Client: Which surface of the target does this nanobody cover?

Consultant: A patch of helices and adjoining loops, with hydrophobic side chains among polar ones, on 2-amino-4-hydroxy-6-hydroxymethyldihydropteridine pyrophosphokinase from a Marinimicrobia bacterium. All structures and binding effects here are computed, not measured.

Client: I number each chain sequentially, without an antibody scheme.

Target: MTEPIQAFLSLGSNLGDPASQIHSALNKMRNHPLISVERLSALYRTEPVDAPGQSDFINCAVELFTDLNPESLLAVCLEIEEQSGRIRSGKKNAPRTLDIDIIFYGDVQLDTNTLRIPHPRYMNRRFVLEPLAEIAPNFICPDTGFTSAEALNRCGDRSRVELLESEVLA

Starting binder: EVQLVESGGGLVQAGGSLRLSCAASGSIVRYSWMGWYRQAPGKQRVVVASIFSIGLIEYSNSVKGRFTISRDNAKNTVYLQMNSLKPEDTAVYYCWLLNFLFDVYWGQGTQVTVSS

Predicted complex (target, then binder):
Amino acid sequence: MTEPIQAFLSLGSNLGDPASQIHSALNKMRNHPLISVERLSALYRTEPVDAPGQSDFINCAVELFTDLNPESLLAVCLEIEEQSGRIRSGKKNAPRTLDIDIIFYGDVQLDTNTLRIPHPRYMNRRFVLEPLAEIAPNFICPDTGFTSAEALNRCGDRSRVELLESEVLA
Amino acid sequence: EVQLVESGGGLVQAGGSLRLSCAASGSIVRYSWMGWYRQAPGKQRVVVASIFSIGLIEYSNSVKGRFTISRDNAKNTVYLQMNSLKPEDTAVYYCWLLNFLFDVYWGQGTQVTVSS
């Protein structure tokens, strides 16, 4: 019997109540019999990249273990995205309010018509690397050999990424 | 509300075959996942196979090539054809269903015993 595979996802939302959208998505992942959510980063407020007129995003990273293959994990991610859009707007074809990206799937390097792993732009996205380095600083990125912490240190993306502080307000 | 009823378990000699069925009743939704876990005595539940309504199928490595999962959407039933059975396949087999709201439902389980 093979062991479940470690995977890392990046979640982001910038419409409506983004924290609630992310929380709802995480609950759906936890309910999937073939997914075990291991670790969550804090939430980060992040600057939208090349998106004039968009509000700031809320982003986080998720570490999970799964018995799903990469294409089936993608199918779950896409299903969650679709339902978040439908629930928020009440329209079937409304713009999605939630983005879920597979960043890593074990040490797999995959490039198909529908899926690229590691995510092709993660090295240049601070909103991916900051939350990832929080929860898995020593994870070895299979394409480069860098740790997640080293990848963050080398990241040329200067976009604003701010840790949200919910507990300090008490 | 969804209820799951497994059938088809039993005792079989090594090398034999069994077919498990899991009939779902109640509010069945499009785009659901269905599948099977098994639990051997004193061990954790482990995945066996899963099937999405549009045909995505997963098998654990230990059963790949020997077991076949299939689904009859008209009957809301999932099947597990188990061939070339080994004593290591002895377990309680649990059917599960995940609906489009990501609510999970479990069956009561059916015993499969493979004698050497």

The first design changes Leu56 to Met in CDR2, where leucine rests on target Ser72. Is it a tighter or a looser binder?

Consultant: Far looser, by prediction. No reliable binding pose emerges, perhaps because the longer, more flexible methionine fits poorly against the helix. The starting design remains the incumbent, our best so far and the base for each new design.

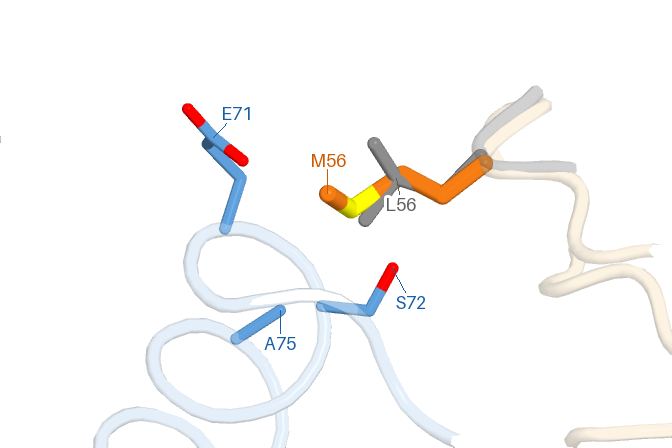
Leu56 to Met beside target Glu71, Ser72 and Ala75, with the old side chain gray, the new one orange and target residues blue. Here and below, any dashes link polar atoms that lie close in one sampled model; the text goes by what most predictions agree on, which may be fewer bonds.

Client: Would you keep or drop Tyr31 to Lys, Trp33 to Tyr and Phe52 to His together? In CDR1, Tyr31 grazes target Glu79, and Trp33 covers target Leu68, Ser72 and Val76. Phe52 in CDR2 also brushes that glutamate.

Consultant: Either way; predicted binding hardly shifts, so the incumbent stays. Lys31 forms a salt bridge with target Glu82 but nears the target's positive Arg86. Tyr33 meets target His32 and Val76, and His52 hydrogen-bonds to target Glu79. Gains and losses may cancel.

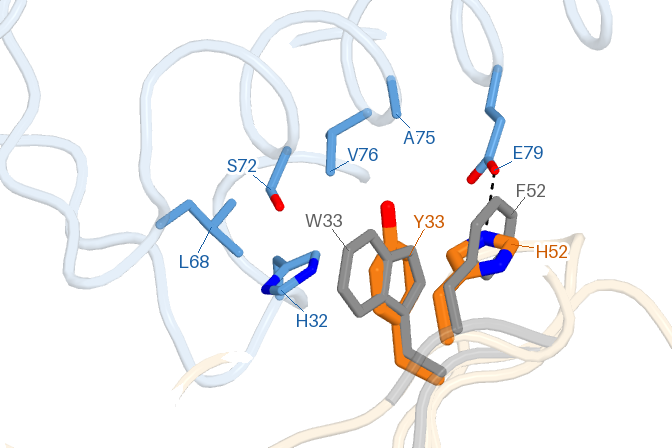
Trp33 to Tyr and Phe52 to His, with target His32, Leu68, Ser72, Val76 and Glu79.

Client: What verdict would you give Leu56 to Ser, again at the contact with target Ser72?

Consultant: Strongly unfavourable; predicted binding goes down, and no convincing pose forms. Since both serine and methionine fare badly, leucine's branched, hydrophobic shape probably matters.

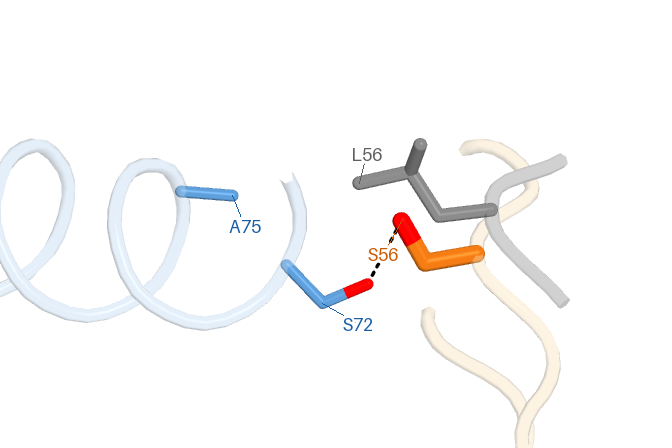
Leu56 to Ser, with target Ser72 and Ala75.

Client: In CDR3, take Phe100 to Lys, Leu101 to Phe and Phe102 to Leu. Phe100 lies on target Gln83, and Leu101 skims target Lys28 and Gln83. Phe102 nestles among target Lys28, Val76, Glu79 and Ile80, its backbone hydrogen-bonded to target Asn31. Would you expect these mutations to destabilise the complex?

Consultant: Yes, it is likely destabilised severely, with no dependable pose. Losing the well-surrounded ring of Phe102 is a plausible cause, but the three mutations cannot be separated.

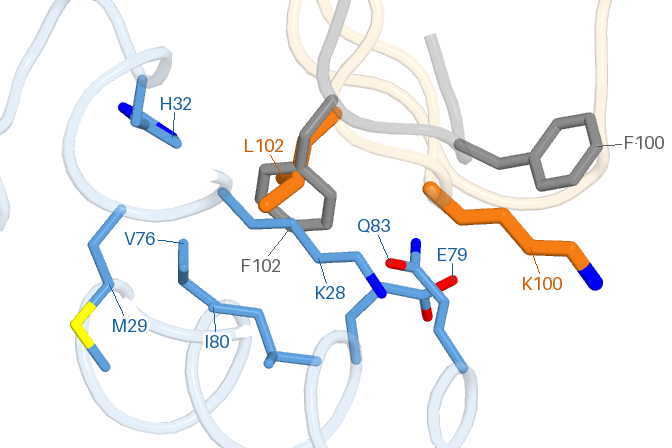
Phe102 to Leu and Phe100 to Lys, with target Lys28, Val76, Glu79, Ile80 and Gln83.

Client: Does Tyr31 to Thr, replacing the CDR1 ring that grazes target Glu79, improve recognition?

Consultant: Yes, predicted recognition improves greatly, and this becomes the incumbent. Thr31 makes no lasting contact with the target, so its contacts don't explain the gain. A smaller residue may let the loop settle better.

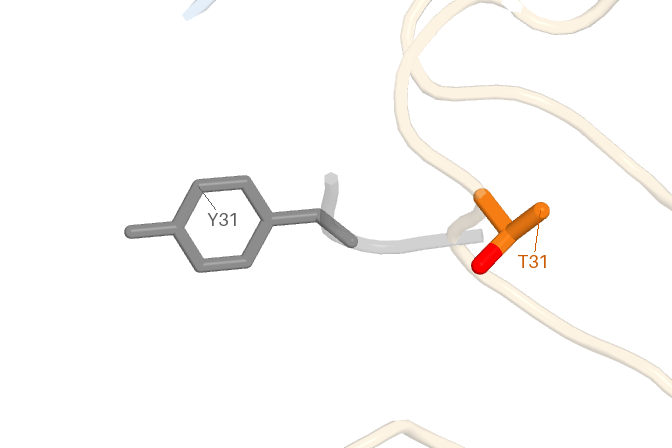
Tyr31 to Thr, with the old binder laid onto the new pose.

Client: Evaluate Leu98 to Phe in CDR3. The incumbent's leucine sits against target Asn31 and His32.

Consultant: It probably underperforms by a wide margin. The model finds no trustworthy pose, suggesting too little room for a rigid ring there.

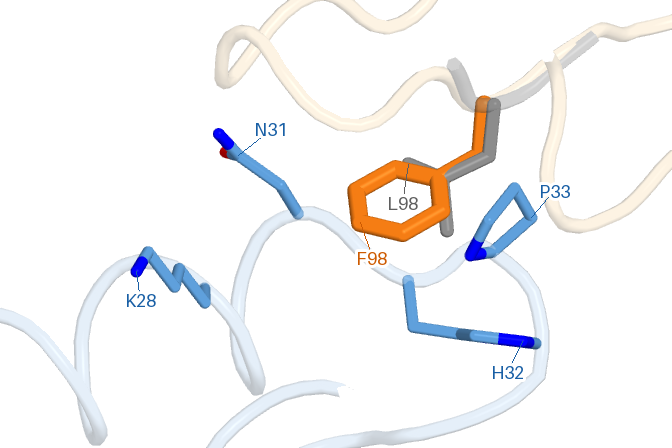
Leu98 to Phe laid onto the earlier design's pose, with target Lys28, Asn31, His32 and Pro33.

Client: Is Phe102 to Trp tighter or looser? This is the CDR3 ring among target Lys28, Val76, Glu79 and Ile80.

Consultant: Looser, in the prediction. Tryptophan keeps those contacts and the backbone bond, reaches target His32 and hydrogen-bonds to target Gln83, while binder Val46 meets target Met1. The added contacts don't account for the loss; the site may simply suit phenylalanine's size better.

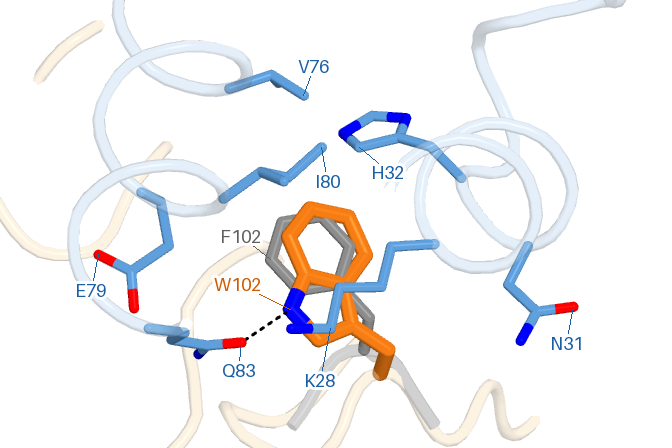
Phe102 to Trp, with target Lys28, His32, Val76, Glu79, Ile80 and Gln83.

Client: Would you keep or drop Phe52 to Ile? In the incumbent, this CDR2 ring lies on target Ala75 and Glu79.

Consultant: Drop it; predicted binding suffers badly. Ile52 has no persistent hold on the target, although binder Val46 again reaches target Met1. Lost helix contact may hurt in this setting, or isoleucine's branching near the backbone may fit awkwardly.

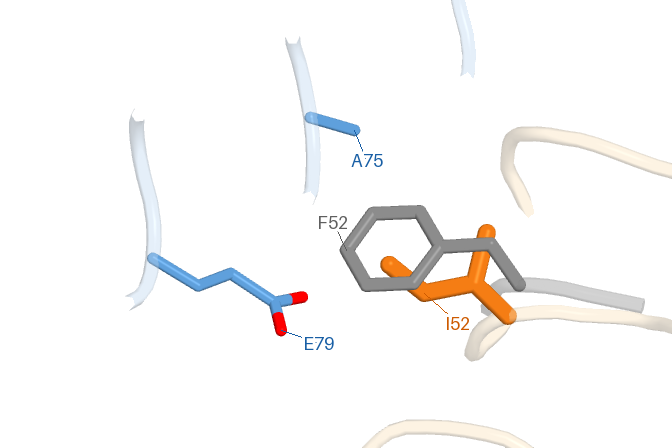
Phe52 to Ile, with target Ala75 and Glu79.

Client: What is your verdict on Trp33 to Tyr alone? The tryptophan now spans target His32, Leu68, Ser72 and Val76.

Consultant: Unfavourable; modelled binding falls sharply, with no credible pose. Tyrosine probably cannot cover this largely hydrophobic patch as fully. The earlier triple mutant tolerates it, so the residues around it seem to matter.

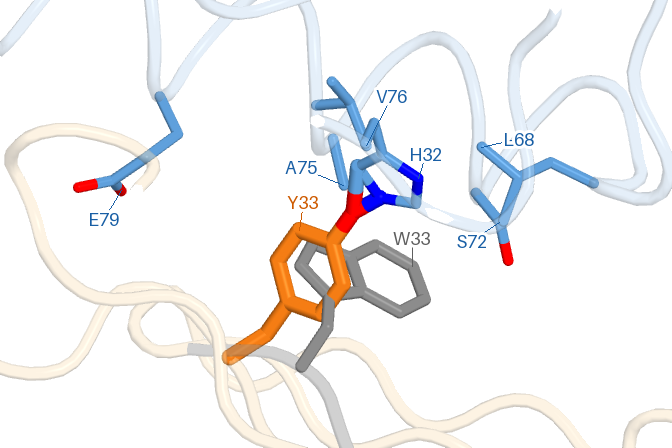
Trp33 to Tyr, with target His32, Leu68, Ser72 and Val76.

Client: Would Tyr59 to Pro destabilise the complex? This CDR2 tyrosine has no consistent contact with the target.

Consultant: Yes, the complex is likely destabilised. Proline makes no lasting contact either, and binder Trp33 gains a hydrogen bond to target His32, so contacts offer no explanation. Proline may distort the backbone beside binder Glu58.

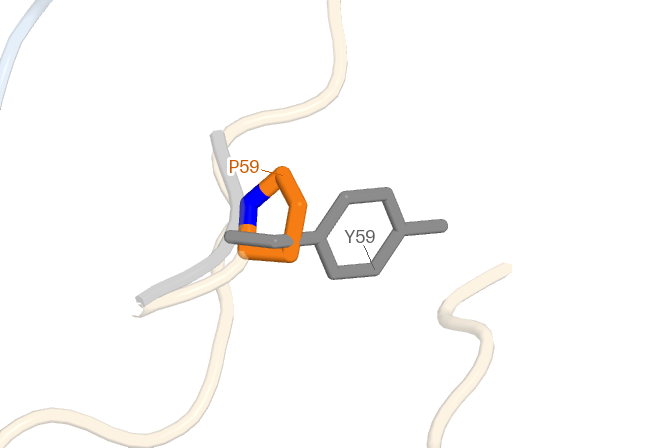
Tyr59 to Pro, with no target residue near enough to draw.

Client: Does Trp33 to Leu improve recognition of the patch that tryptophan covers, target His32, Leu68, Ser72 and Val76?

Consultant: No, predicted recognition worsens greatly. Leucine retains only target His32, while binder Phe52 picks up target Leu68 and Ser72. Hydrophobicity alone seems insufficient without the reach of a broad ring.

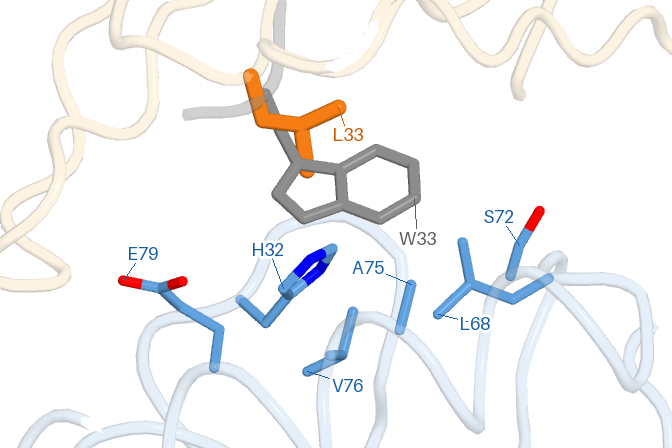
Trp33 to Leu, with target His32, Leu68, Ser72 and Val76.

Client: Evaluate Glu58 to Asp in CDR2. The glutamate leans on target Leu68 and Asn69, and hydrogen-bonds to target Ser72 and to both backbone and side chain of Asn69.

Consultant: It probably outperforms the incumbent, and replaces it. Aspartate keeps those hydrogen bonds and the packing against target Leu68, while binder Ser50 gains contact with target Leu34. The shorter side chain may hold the same bonds with less flexibility to lose.

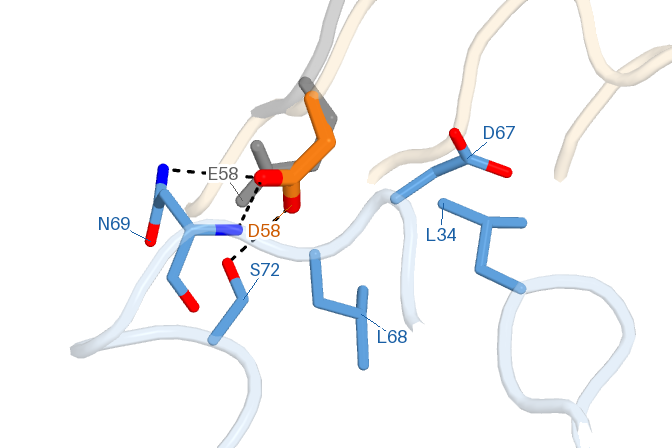
Glu58 to Asp, with target Leu34, Asp67, Leu68, Asn69 and Ser72.

Client: Is Leu101 to Thr tighter or looser? This CDR3 leucine only skims target Lys28 and Gln83.

Consultant: Neither; predicted affinity about matches the incumbent, which stays. Threonine skims the same residues, and binder Trp33 gains a hydrogen bond to target Glu79. The position seems peripheral.

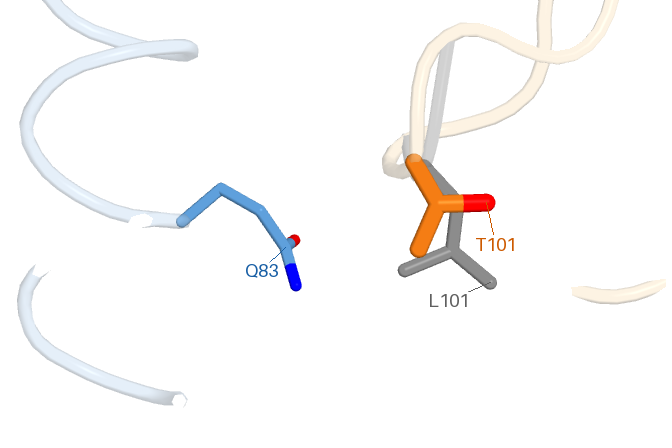
Leu101 to Thr, with target Gln83.

Client: Would you keep or drop Thr31 to Ser, where the CDR1 threonine has no stable partner on the target?

Consultant: Either way; computed binding is essentially level, so threonine stays. Serine also lacks a partner, though binder Trp33 hydrogen-bonds to target Glu79, and binder Val47 and Leu56 meet target Asp67 and Glu71, respectively. Either small polar residue appears to serve.

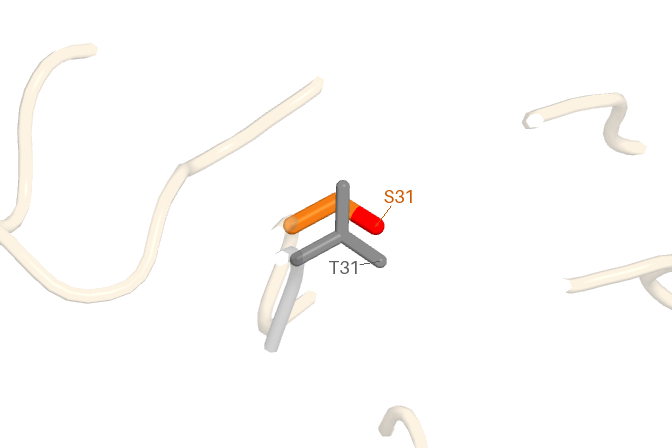
Thr31 to Ser, with no target residue near enough to draw.

Client: What verdict would you give Ser50 to Gly and Phe52 to Ala in CDR2, with Phe100 to Ile in CDR3? Ser50 touches target Leu34, Phe52 target Ala75 and Glu79, and Phe100 target Gln83.

Consultant: Favourable; predicted binding goes up, making this the incumbent. Gly50 and Ile100 only brush the old partners, and Ala52 has no lasting contact. Elsewhere, binder Trp33, Val47 and Val104 gain target Leu34, Asp67 and Pro33, respectively, while binder Leu98 loses target Asn31. Less bulk may let the binder seat better on the target's loops, but no single mutation can take the credit.

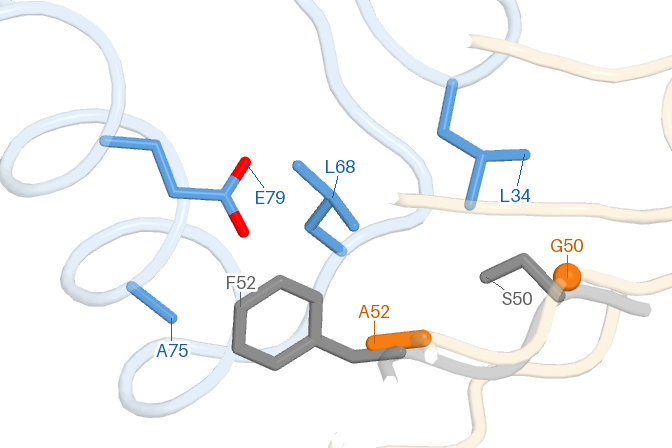
Ser50 to Gly and Phe52 to Ala, with target Leu34, Leu68, Ala75 and Glu79.

Client: Would you expect Trp96 to Lys to destabilise the complex? This CDR3 ring rests on target Pro33 and Leu34.

Consultant: Yes, it is likely destabilised badly, and no reliable pose remains. Lysine presumably puts an unpaired charge against a hydrophobic loop that suits a flat ring.

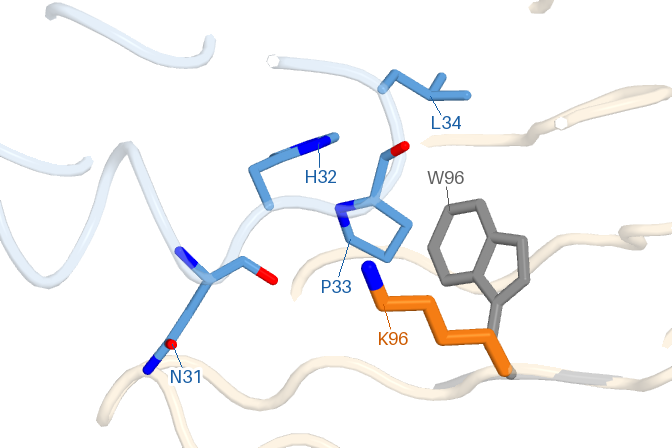
Trp96 to Lys laid onto the earlier design's pose, with target Asn31, His32, Pro33 and Leu34.

Client: Which design is best overall?

Consultant: The one carrying Tyr31 to Thr, Ser50 to Gly, Phe52 to Ala, Glu58 to Asp and Phe100 to Ile. It is predicted to bind far better than the start, with a confidently modelled interface.

Its sequence: EVQLVESGGGLVQAGGSLRLSCAASGSIVRTSWMGWYRQAPGKQRVVVAGIASIGLIDYSNSVKGRFTISRDNAKNTVYLQMNSLKPEDTAVYYCWLLNILFDVYWGQGTQVTVSS

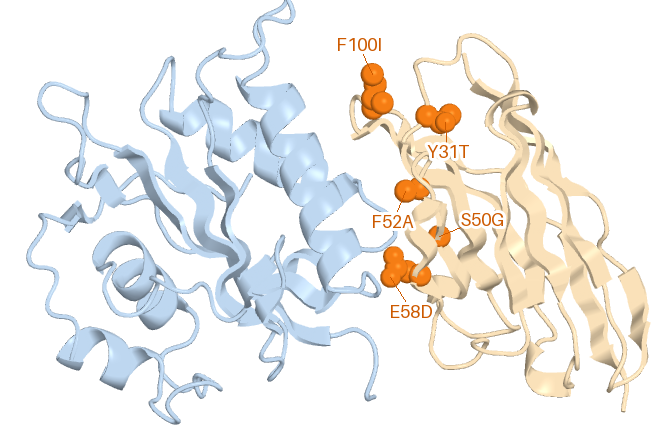
The whole final complex, with the target pale blue, the binder pale orange and side chains that differ from the start as orange spheres.

Client: What does this target want from a binder?

Consultant: The predictions favour a closely fitted hydrophobic centre. That means binder Trp33 across target His32, Leu34, Leu68, Ser72 and Val76; binder Phe102 among target Lys28, Val76, Glu79 and Ile80; and binder Trp96 on target Pro33 and Leu34. Leucine is preferred at binder positions 56 and 98.

They also favour a short acid at binder position 58, hydrogen-bonded to target Asn69 and Ser72, and a small polar residue at binder position 31. Smaller residues at binder positions 50, 52 and 100 are supported only as a set. Binder Ser32 and Tyr37 add modelled hydrogen bonds to target Glu79 and the backbone of target Pro33, respectively, though no mutation tests them.

On the binder, the predictions argue against shrinking Trp33 alone, enlarging Leu98 or Phe102, and placing lysine at 96, proline at 59 or isoleucine alone at 52. They appear to reward fit more than added contacts.